# Minibinder variants against a GrpB family protein

The target was a GrpB family protein from Pseudomonadota.

Target sequence: MKIELFDYDPTWPDKFELERKRLHSVLAPWLFGSIEHVGSTAISDMIAKPIIDIMVGVKSLNGSRGAIEALCRHGYCYYPYKPEQMHWFCTPSPTFRTHHVHLIPYRNALWFERLNFRDKLRGNQELADQYAQLKLSLVQKKRDDREAYTREKWLFIQNVLEL

Starting binder: SLSPAEQRELRREARAIGAQIEEEARKNGSEGLYEKLYDAFEKTAKEFGYNDAQAKAAAKEMADVYMSIIDF

Here is the predicted structure of the unmutated complex.
Amino acid sequence: MKIELFDYDPTWPDKFELERKRLHSVLAPWLFGSIEHVGSTAISDMIAKPIIDIMVGVKSLNGSRGAIEALCRHGYCYYPYKPEQMHWFCTPSPTFRTHHVHLIPYRNALWFERLNFRDKLRGNQELADQYAQLKLSLVQKKRDDREAYTREKWLFIQNVLEL
Amino acid sequence: SLSPAEQRELRREARAIGAQIEEEARKNGSEGLYEKLYDAFEKTAKEFGYNDAQAKAAAKEMADVYMSIIDF
Repeated sequence: MKIELFDYDPTWPDKFELERKRLHSVLAPWLFGSIEHVGSTAISDMIAKPIIDIMVGVKSLNGSRGAIEALCRHGYCYYPYKPEQMHWFCTPSPTFRTHHVHLIPYRNALWFERLNFRDKLRGNQELADQYAQLKLSLVQKKRDDREAYTREKWLFIQNVLEL
Repeated sequence: SLSPAEQRELRREARAIGAQIEEEARKNGSEGLYEKLYDAFEKTAKEFGYNDAQAKAAAKEMADVYMSIIDF
């Protein structure tokens, strides 16, 4: 339940690339488009939970249901979430997560939202600093601040995407 | 203990309930969001046959995962 933020680790891109290669092999039958590093670990100098978020393009969620079994055979845990939006996975376990994998229809609205947020923060240090300060201020609150943490991040992300 | 198939069905049912709770939080504010998810998931786990300790563990796991998905 406690949120732990780490200083940016310059090995995070290397961890992404290692898993990207593995996912490219495992998900080849369903891969459409690209495999992208997303989330806070994809932004240089950003404080983050040390979890590599990976977004994998697919043609459709229904057509990629076979990928669920393939990832589960390769050490991933599947959790259903809004089946019209994504297939979501974590590894090596739900209580100790090093990677999250998001299968999302290539170039749909959610795909672009995830990339646009990453790219705007990559290209604007002031926005990146604002996001880092927001996360730091929310973590410094009491244990029940988890709810405030989520809502304030939703608002920040929404505002960034509207720029 | 639940079979792998029953665990998958539990997660599917929990997702449906979680989606309703998430939508309300996005509209009306996220006060109590984690607790609402946890309580709903604990209830669902008990309905699937988990005992109290198992249901609490499953609820924590599912609520923590759900928060990680929506707190992207």

Every structure and binding outcome described here was predicted by computation rather than measured.

## The first helix and neighbouring positions

The first candidate, p.Arg8Met, was predicted to strengthen binding and became the parent, the design on which further mutations were made. Arg8, in the binder's first helix, had no steady contact with the target, whereas Met8 lay against target Tyr78 and Pro80. Binder Arg12 also settled onto that proline. A flexible, nonpolar side chain probably suited these rings better than a charged one.

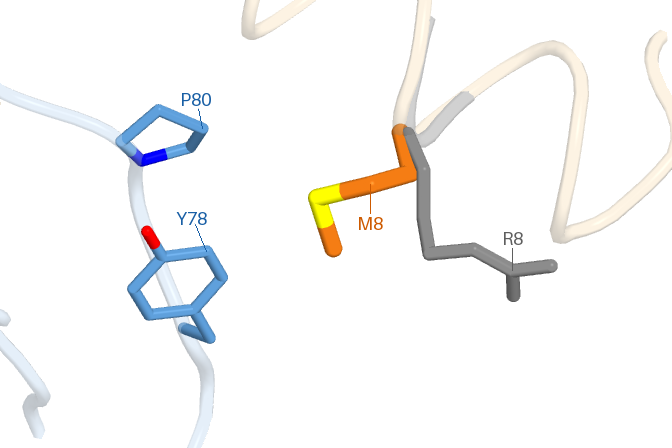
The p.Arg8Met site, with the old side chain in gray, the new one in orange, and target Tyr78 and Pro80 in blue. Here and below, any dashes link polar atoms that lie close in one sampled model; only those that persist from model to model count as bonds in the text.

With p.Gly29Glu, in the loop after the first helix, predicted binding was weaker. Neither residue contacted the target consistently, but binder Glu22 lost its hydrogen bond to target Tyr81, and binder Arg26 left target Trp154. Glycine allows backbone angles that other residues disfavor, so the replacement may have strained the loop.

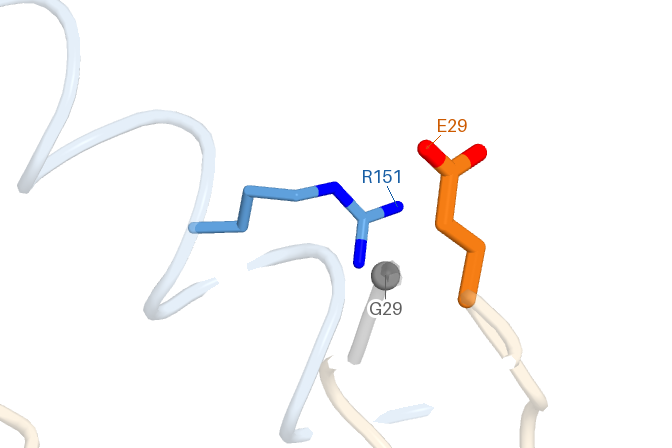
The p.Gly29Glu site near target Arg151.

The pair p.Glu35Leu/p.Ile69Val, in the second and third helices, ranked far lower. In the parent, Glu35 only grazed target Glu147, while Ile69 rested against target Tyr81 and Trp88. The candidate could not be placed reliably, leaving no new contacts to interpret. Shortening Ile69 was a plausible cause, though neither mutation was tested alone.

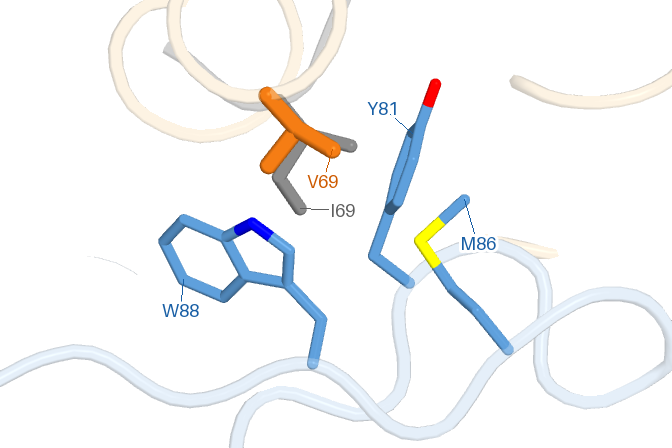
The p.Ile69Val site with target Tyr81, Met86 and Trp88.

Back in the first helix, p.Arg11Val was predicted to be very harmful. Arg11 had stretched along target Tyr79 and Pro80 and hydrogen-bonded to the backbone of target Tyr78. Valine kept only the proline contact, and binder Met8 lost its hold on Tyr78. The short, branched side chain apparently lacked the reach for this site.

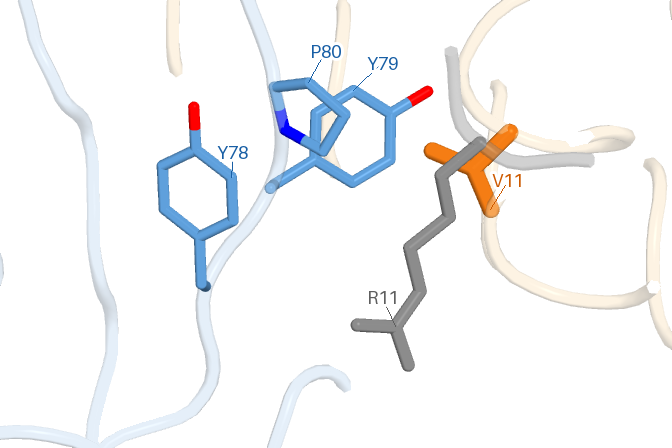
The p.Arg11Val site with target Tyr78, Tyr79 and Pro80.

The candidate p.Arg11Lys/p.Arg15Glu ranked higher and became the parent, retaining Met8. Lys11 preserved arginine's contacts, including the backbone hydrogen bond, and Glu15 lay against target Pro80 and Tyr81 as Arg15 had. Elsewhere, binder Glu22 gained packing against target Tyr81, and binder Ser68 a hydrogen bond to target His100. Less positive charge near target Lys82 may have helped, but the effects of the two mutations could not be separated.

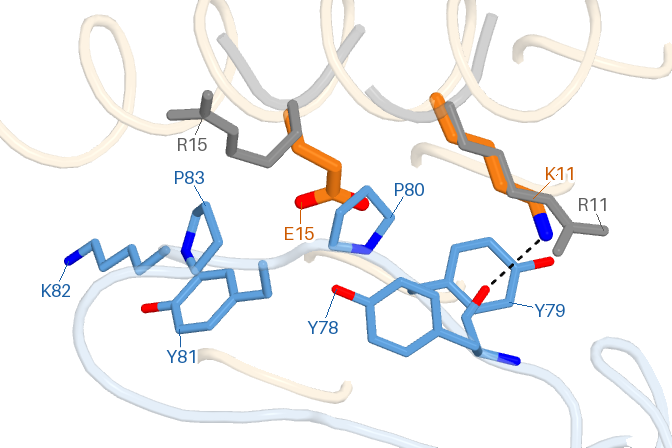
The p.Arg11Lys/p.Arg15Glu sites along target Tyr78 through Pro83.

## The third helix and the C-terminus

Predicted binding was much weaker with p.Ile69Trp/p.Phe72Arg. Trp69 kept isoleucine's contacts with target Tyr81 and Trp88 and added Tyr79. The binder's terminal Phe72 had nestled among target Val38, Gly39, Asp53, His102 and Arg114; arginine gave up that packing and put a positive charge beside Arg114. This looked costly, although the bulk of Trp69 could also have contributed.

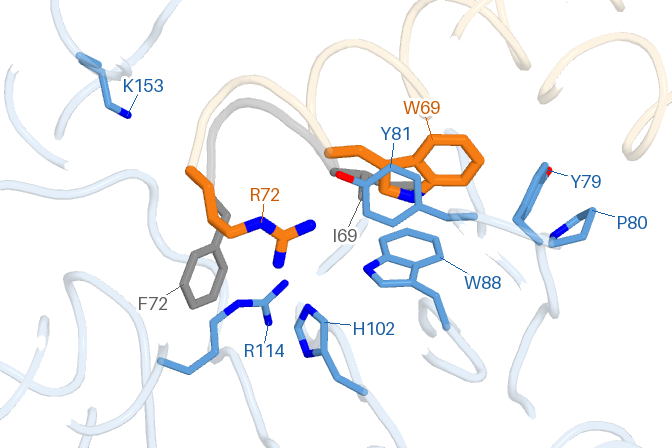
The p.Ile69Trp/p.Phe72Arg sites with target residues including Tyr81, Trp88, His102 and Arg114.

The mutation p.Asp64Thr was predicted to be harmless but offered no clear gain, so it was not kept. Asp64 had brushed target Met1 and Arg97, and threonine brushed only Arg97, consistent with a peripheral position. Binder Lys11 lost its hydrogen bond to target Tyr78, suggesting that this bond was not indispensable.

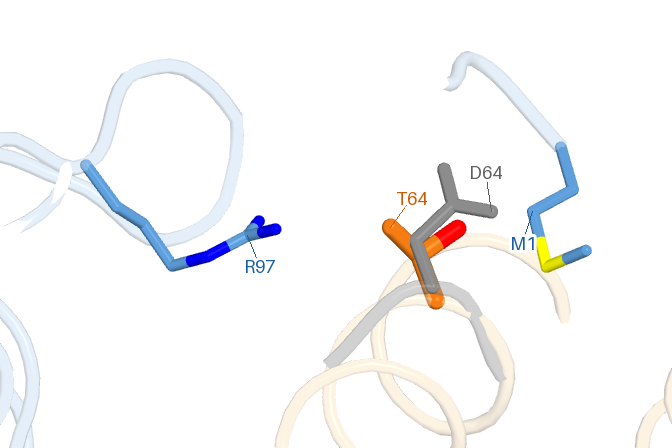
The p.Asp64Thr site with target Met1 and Arg97.

Next, p.Ile70Gln was predicted to destabilize the complex. Ile70 had bridged the rings of target Tyr81 and Trp154. Glutamine touched and hydrogen-bonded to Trp154 but no longer met Tyr81, which also lost its contacts with binder Glu22. A polar amide seemed a poor substitute for hydrocarbon between these aromatics.

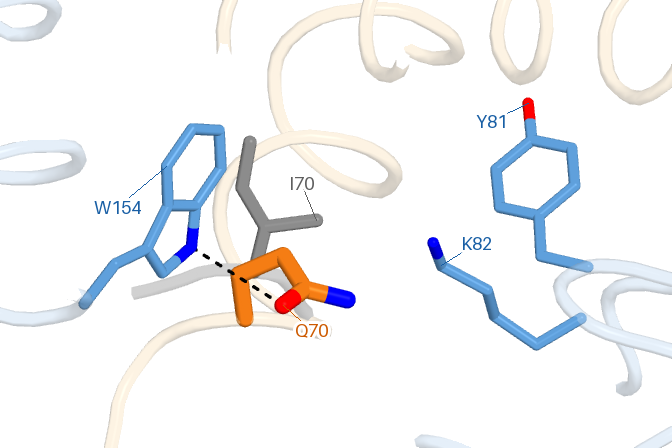
The p.Ile70Gln site with target Tyr81, Lys82 and Trp154.

The combination p.Leu33Lys/p.Glu61Ile ranked far below the parent. Leu33, in the second helix, had leaned on target Trp154, while Glu61, in the third, had hydrogen-bonded to target Tyr79 and touched Pro94. No trustworthy arrangement of the complex emerged. Either the charge at a hydrophobic contact or the loss of a hydrogen-bonding group could have been responsible.

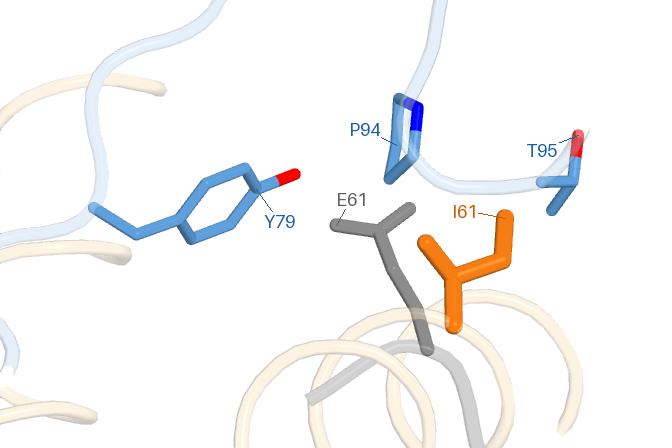
The p.Glu61Ile site with target Tyr79, Pro94 and Thr95.

Introducing p.Ile69Pro was predicted to weaken binding greatly. Like isoleucine, proline met target Tyr81 and Trp88, and backbone hydrogen bonds to target Trp88 and His100 appeared, but the binder sat in a different orientation. Proline lacks the amide hydrogen that a helix uses, so it may have distorted the end of the third helix.

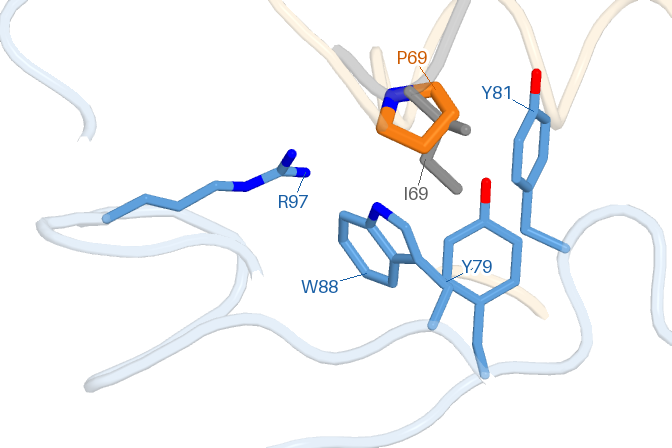
The p.Ile69Pro site with target Tyr79, Tyr81, Trp88 and Arg97.

One helical turn earlier, p.Val65Ile ranked lower. Both side chains fitted against target Tyr79, Trp88 and Pro94. However, the hydrogen bonds from binder Glu61 to target Tyr79 and from binder Lys11 to target Tyr78 disappeared. Valine may already have filled the space, so that even a little extra bulk nudged its neighbours.

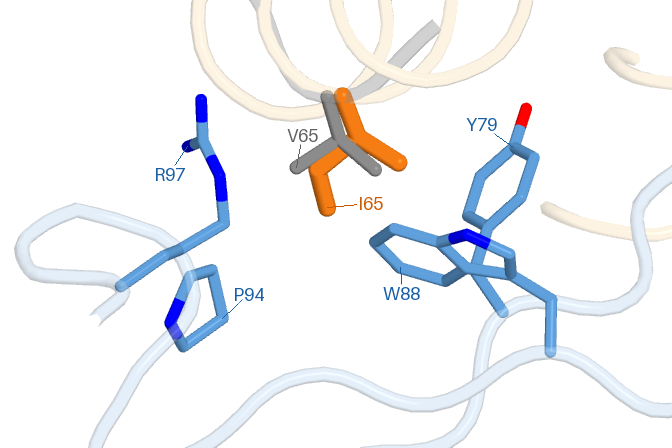
The p.Val65Ile site with target Tyr79, Trp88, Pro94 and Arg97.

## Around target Glu147 and Trp154

With p.Lys27Glu/p.Gly32Asn, predicted binding was essentially unchanged, and the parent was retained. Binder position 27, at the end of the first helix, lost a backbone hydrogen bond to target Arg151. In the loop, Asn32 made one to target Glu147, which glycine had only skimmed. The loss and gain may have offset each other.

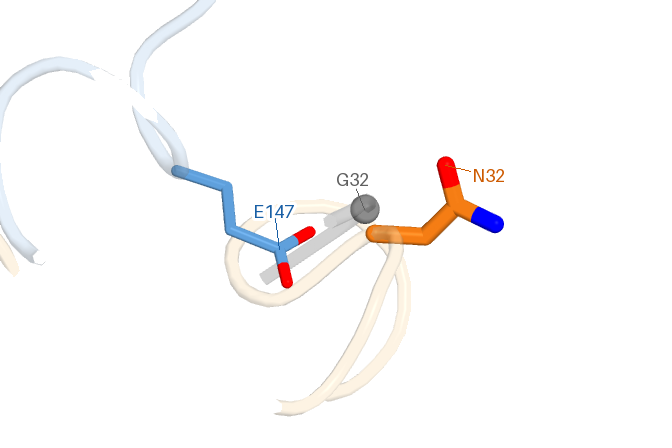
The p.Gly32Asn site beside target Glu147.

The candidate p.Ala25Lys/p.Asp64Ala was predicted to destabilize the complex severely. Ala25, in the first helix, had sat against target Trp154. Lysine found no steady partner, and binder Ile70 lost its backbone hydrogen bond to that tryptophan. Ala64, like aspartate, remained at the fringe near target Arg97. Since position 64 had tolerated threonine, the long, charged Lys25 was the likelier cause, though it was not tested alone.

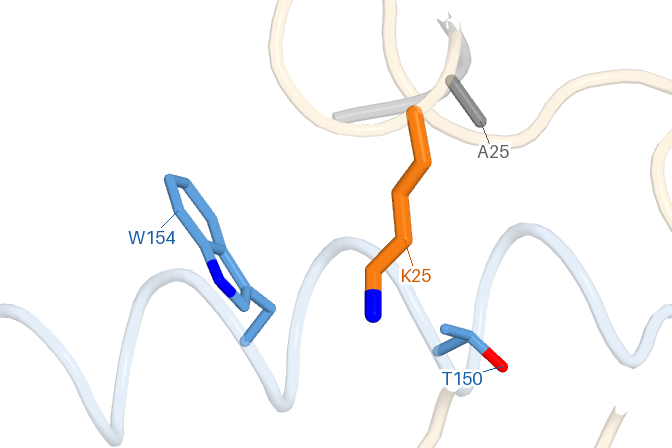
The p.Ala25Lys site with target Thr150 and Trp154.

In the second helix, p.Leu33His ranked much lower. Leucine's contact with target Trp154 gave way to packing and a backbone hydrogen bond with target Glu147. The binder shifted, and its Ala25 also came off Trp154. Together with the earlier candidate containing Lys33, this suggested that the tryptophan needed a nonpolar partner here.

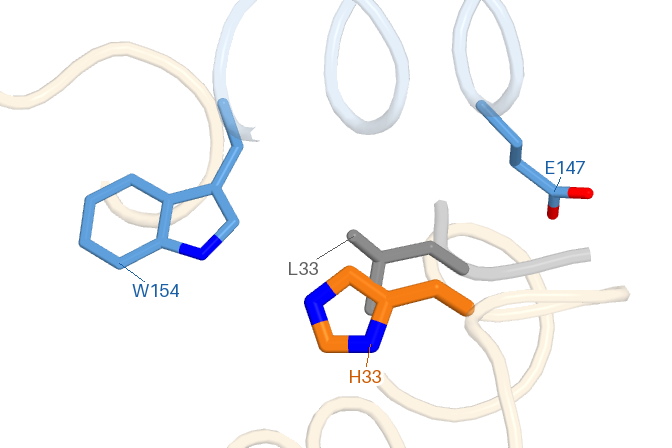
The p.Leu33His site with target Glu147 and Trp154.

## The target surface from Tyr78 to Pro80

Predicted binding weakened with p.Lys11Trp. Tryptophan still covered target Tyr79 and Pro80 but did not reproduce lysine's hydrogen bond to the Tyr78 backbone. That bond had also vanished harmlessly with p.Asp64Thr, so its loss was probably only part of the explanation; the rigid ring may have fitted less well than a flexible chain.

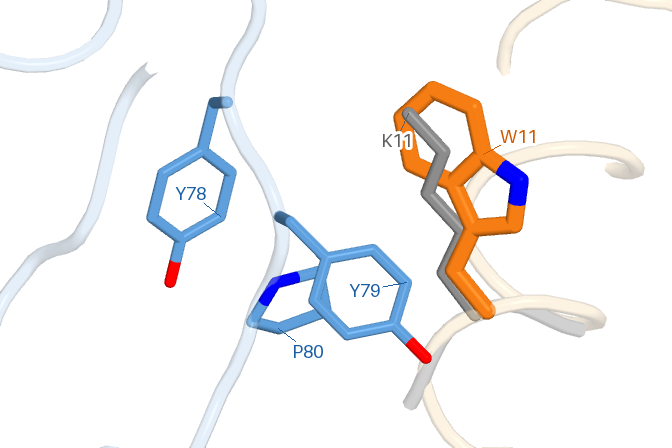
The p.Lys11Trp site with target Tyr78, Tyr79 and Pro80.

The pair p.Lys11Val/p.Val65Arg was predicted to be strongly harmful. Val11 touched target Tyr79 and Pro80 without the hydrogen bond to Tyr78. Arg65 kept target Tyr79 but lost Trp88 and Pro94, and the binder moved. Valine had already fared badly at position 11, and a large cation probably suited the snug site at 65 poorly, so both may have contributed.

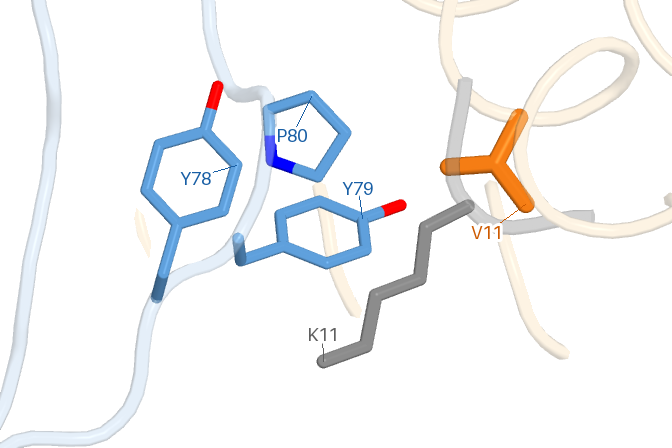
The p.Lys11Val site with target Tyr78, Tyr79 and Pro80.

## The binder loop between the first and second helices

With p.Ser30Glu, predicted binding was far weaker. Ser30 had hydrogen-bonded to the target backbone at Glu147, Ala148 and Arg151, whereas glutamate made only glancing contact with Glu147. The binder was displaced, and its Glu22 parted from target Tyr81. Serine's small hydroxyl can donate a hydrogen bond at close range, a role the longer carboxylate presumably could not fill.

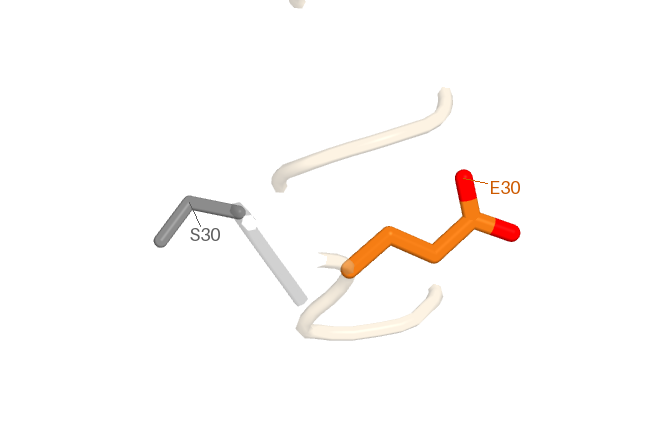
The p.Ser30Glu site, with the parent superimposed on the candidate.

## The whole interface

The best design overall carried p.Arg8Met/p.Arg11Lys/p.Arg15Glu. It ranked far higher than the starting binder, and its interface was predicted with confidence.

Final binder: SLSPAEQMELKREAEAIGAQIEEEARKNGSEGLYEKLYDAFEKTAKEFGYNDAQAKAAAKEMADVYMSIIDF

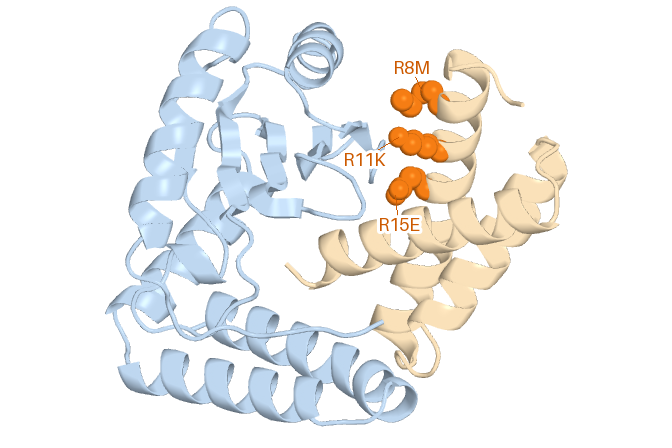
The final complex, with the target in pale blue, the binder in pale orange, and side chains that differ from the start as orange spheres.

Along target Tyr78 to Tyr81, the predictions favored nonpolar methionine at binder position 8 and a long, flexible hydrogen-bond donor, lysine or arginine, at 11. Glu15 was favored in combination with Lys11.

The target's aromatic rings appeared to want closely fitting hydrophobic partners: binder Val65 and Ile69 against Trp88, Ile70 between Tyr81 and Trp154, and Ala25 and Leu33 on Trp154. The best design also kept aromatic Phe72 and the hydrogen bonds from its Glu22 and Glu61 to target tyrosines, although positions 25, 61 and 72 were changed only in pairs and 22 was never varied. In the binder's loop, the predictions favored flexible Gly29 and the small hydroxyl of Ser30.

Binder positions 27, 32 and 64 showed some tolerance for change. The predictions argued against polar or charged replacements at the hydrophobic contacts, extra bulk at 65, valine or tryptophan at 11, proline at 69, and glutamate at 29 or 30.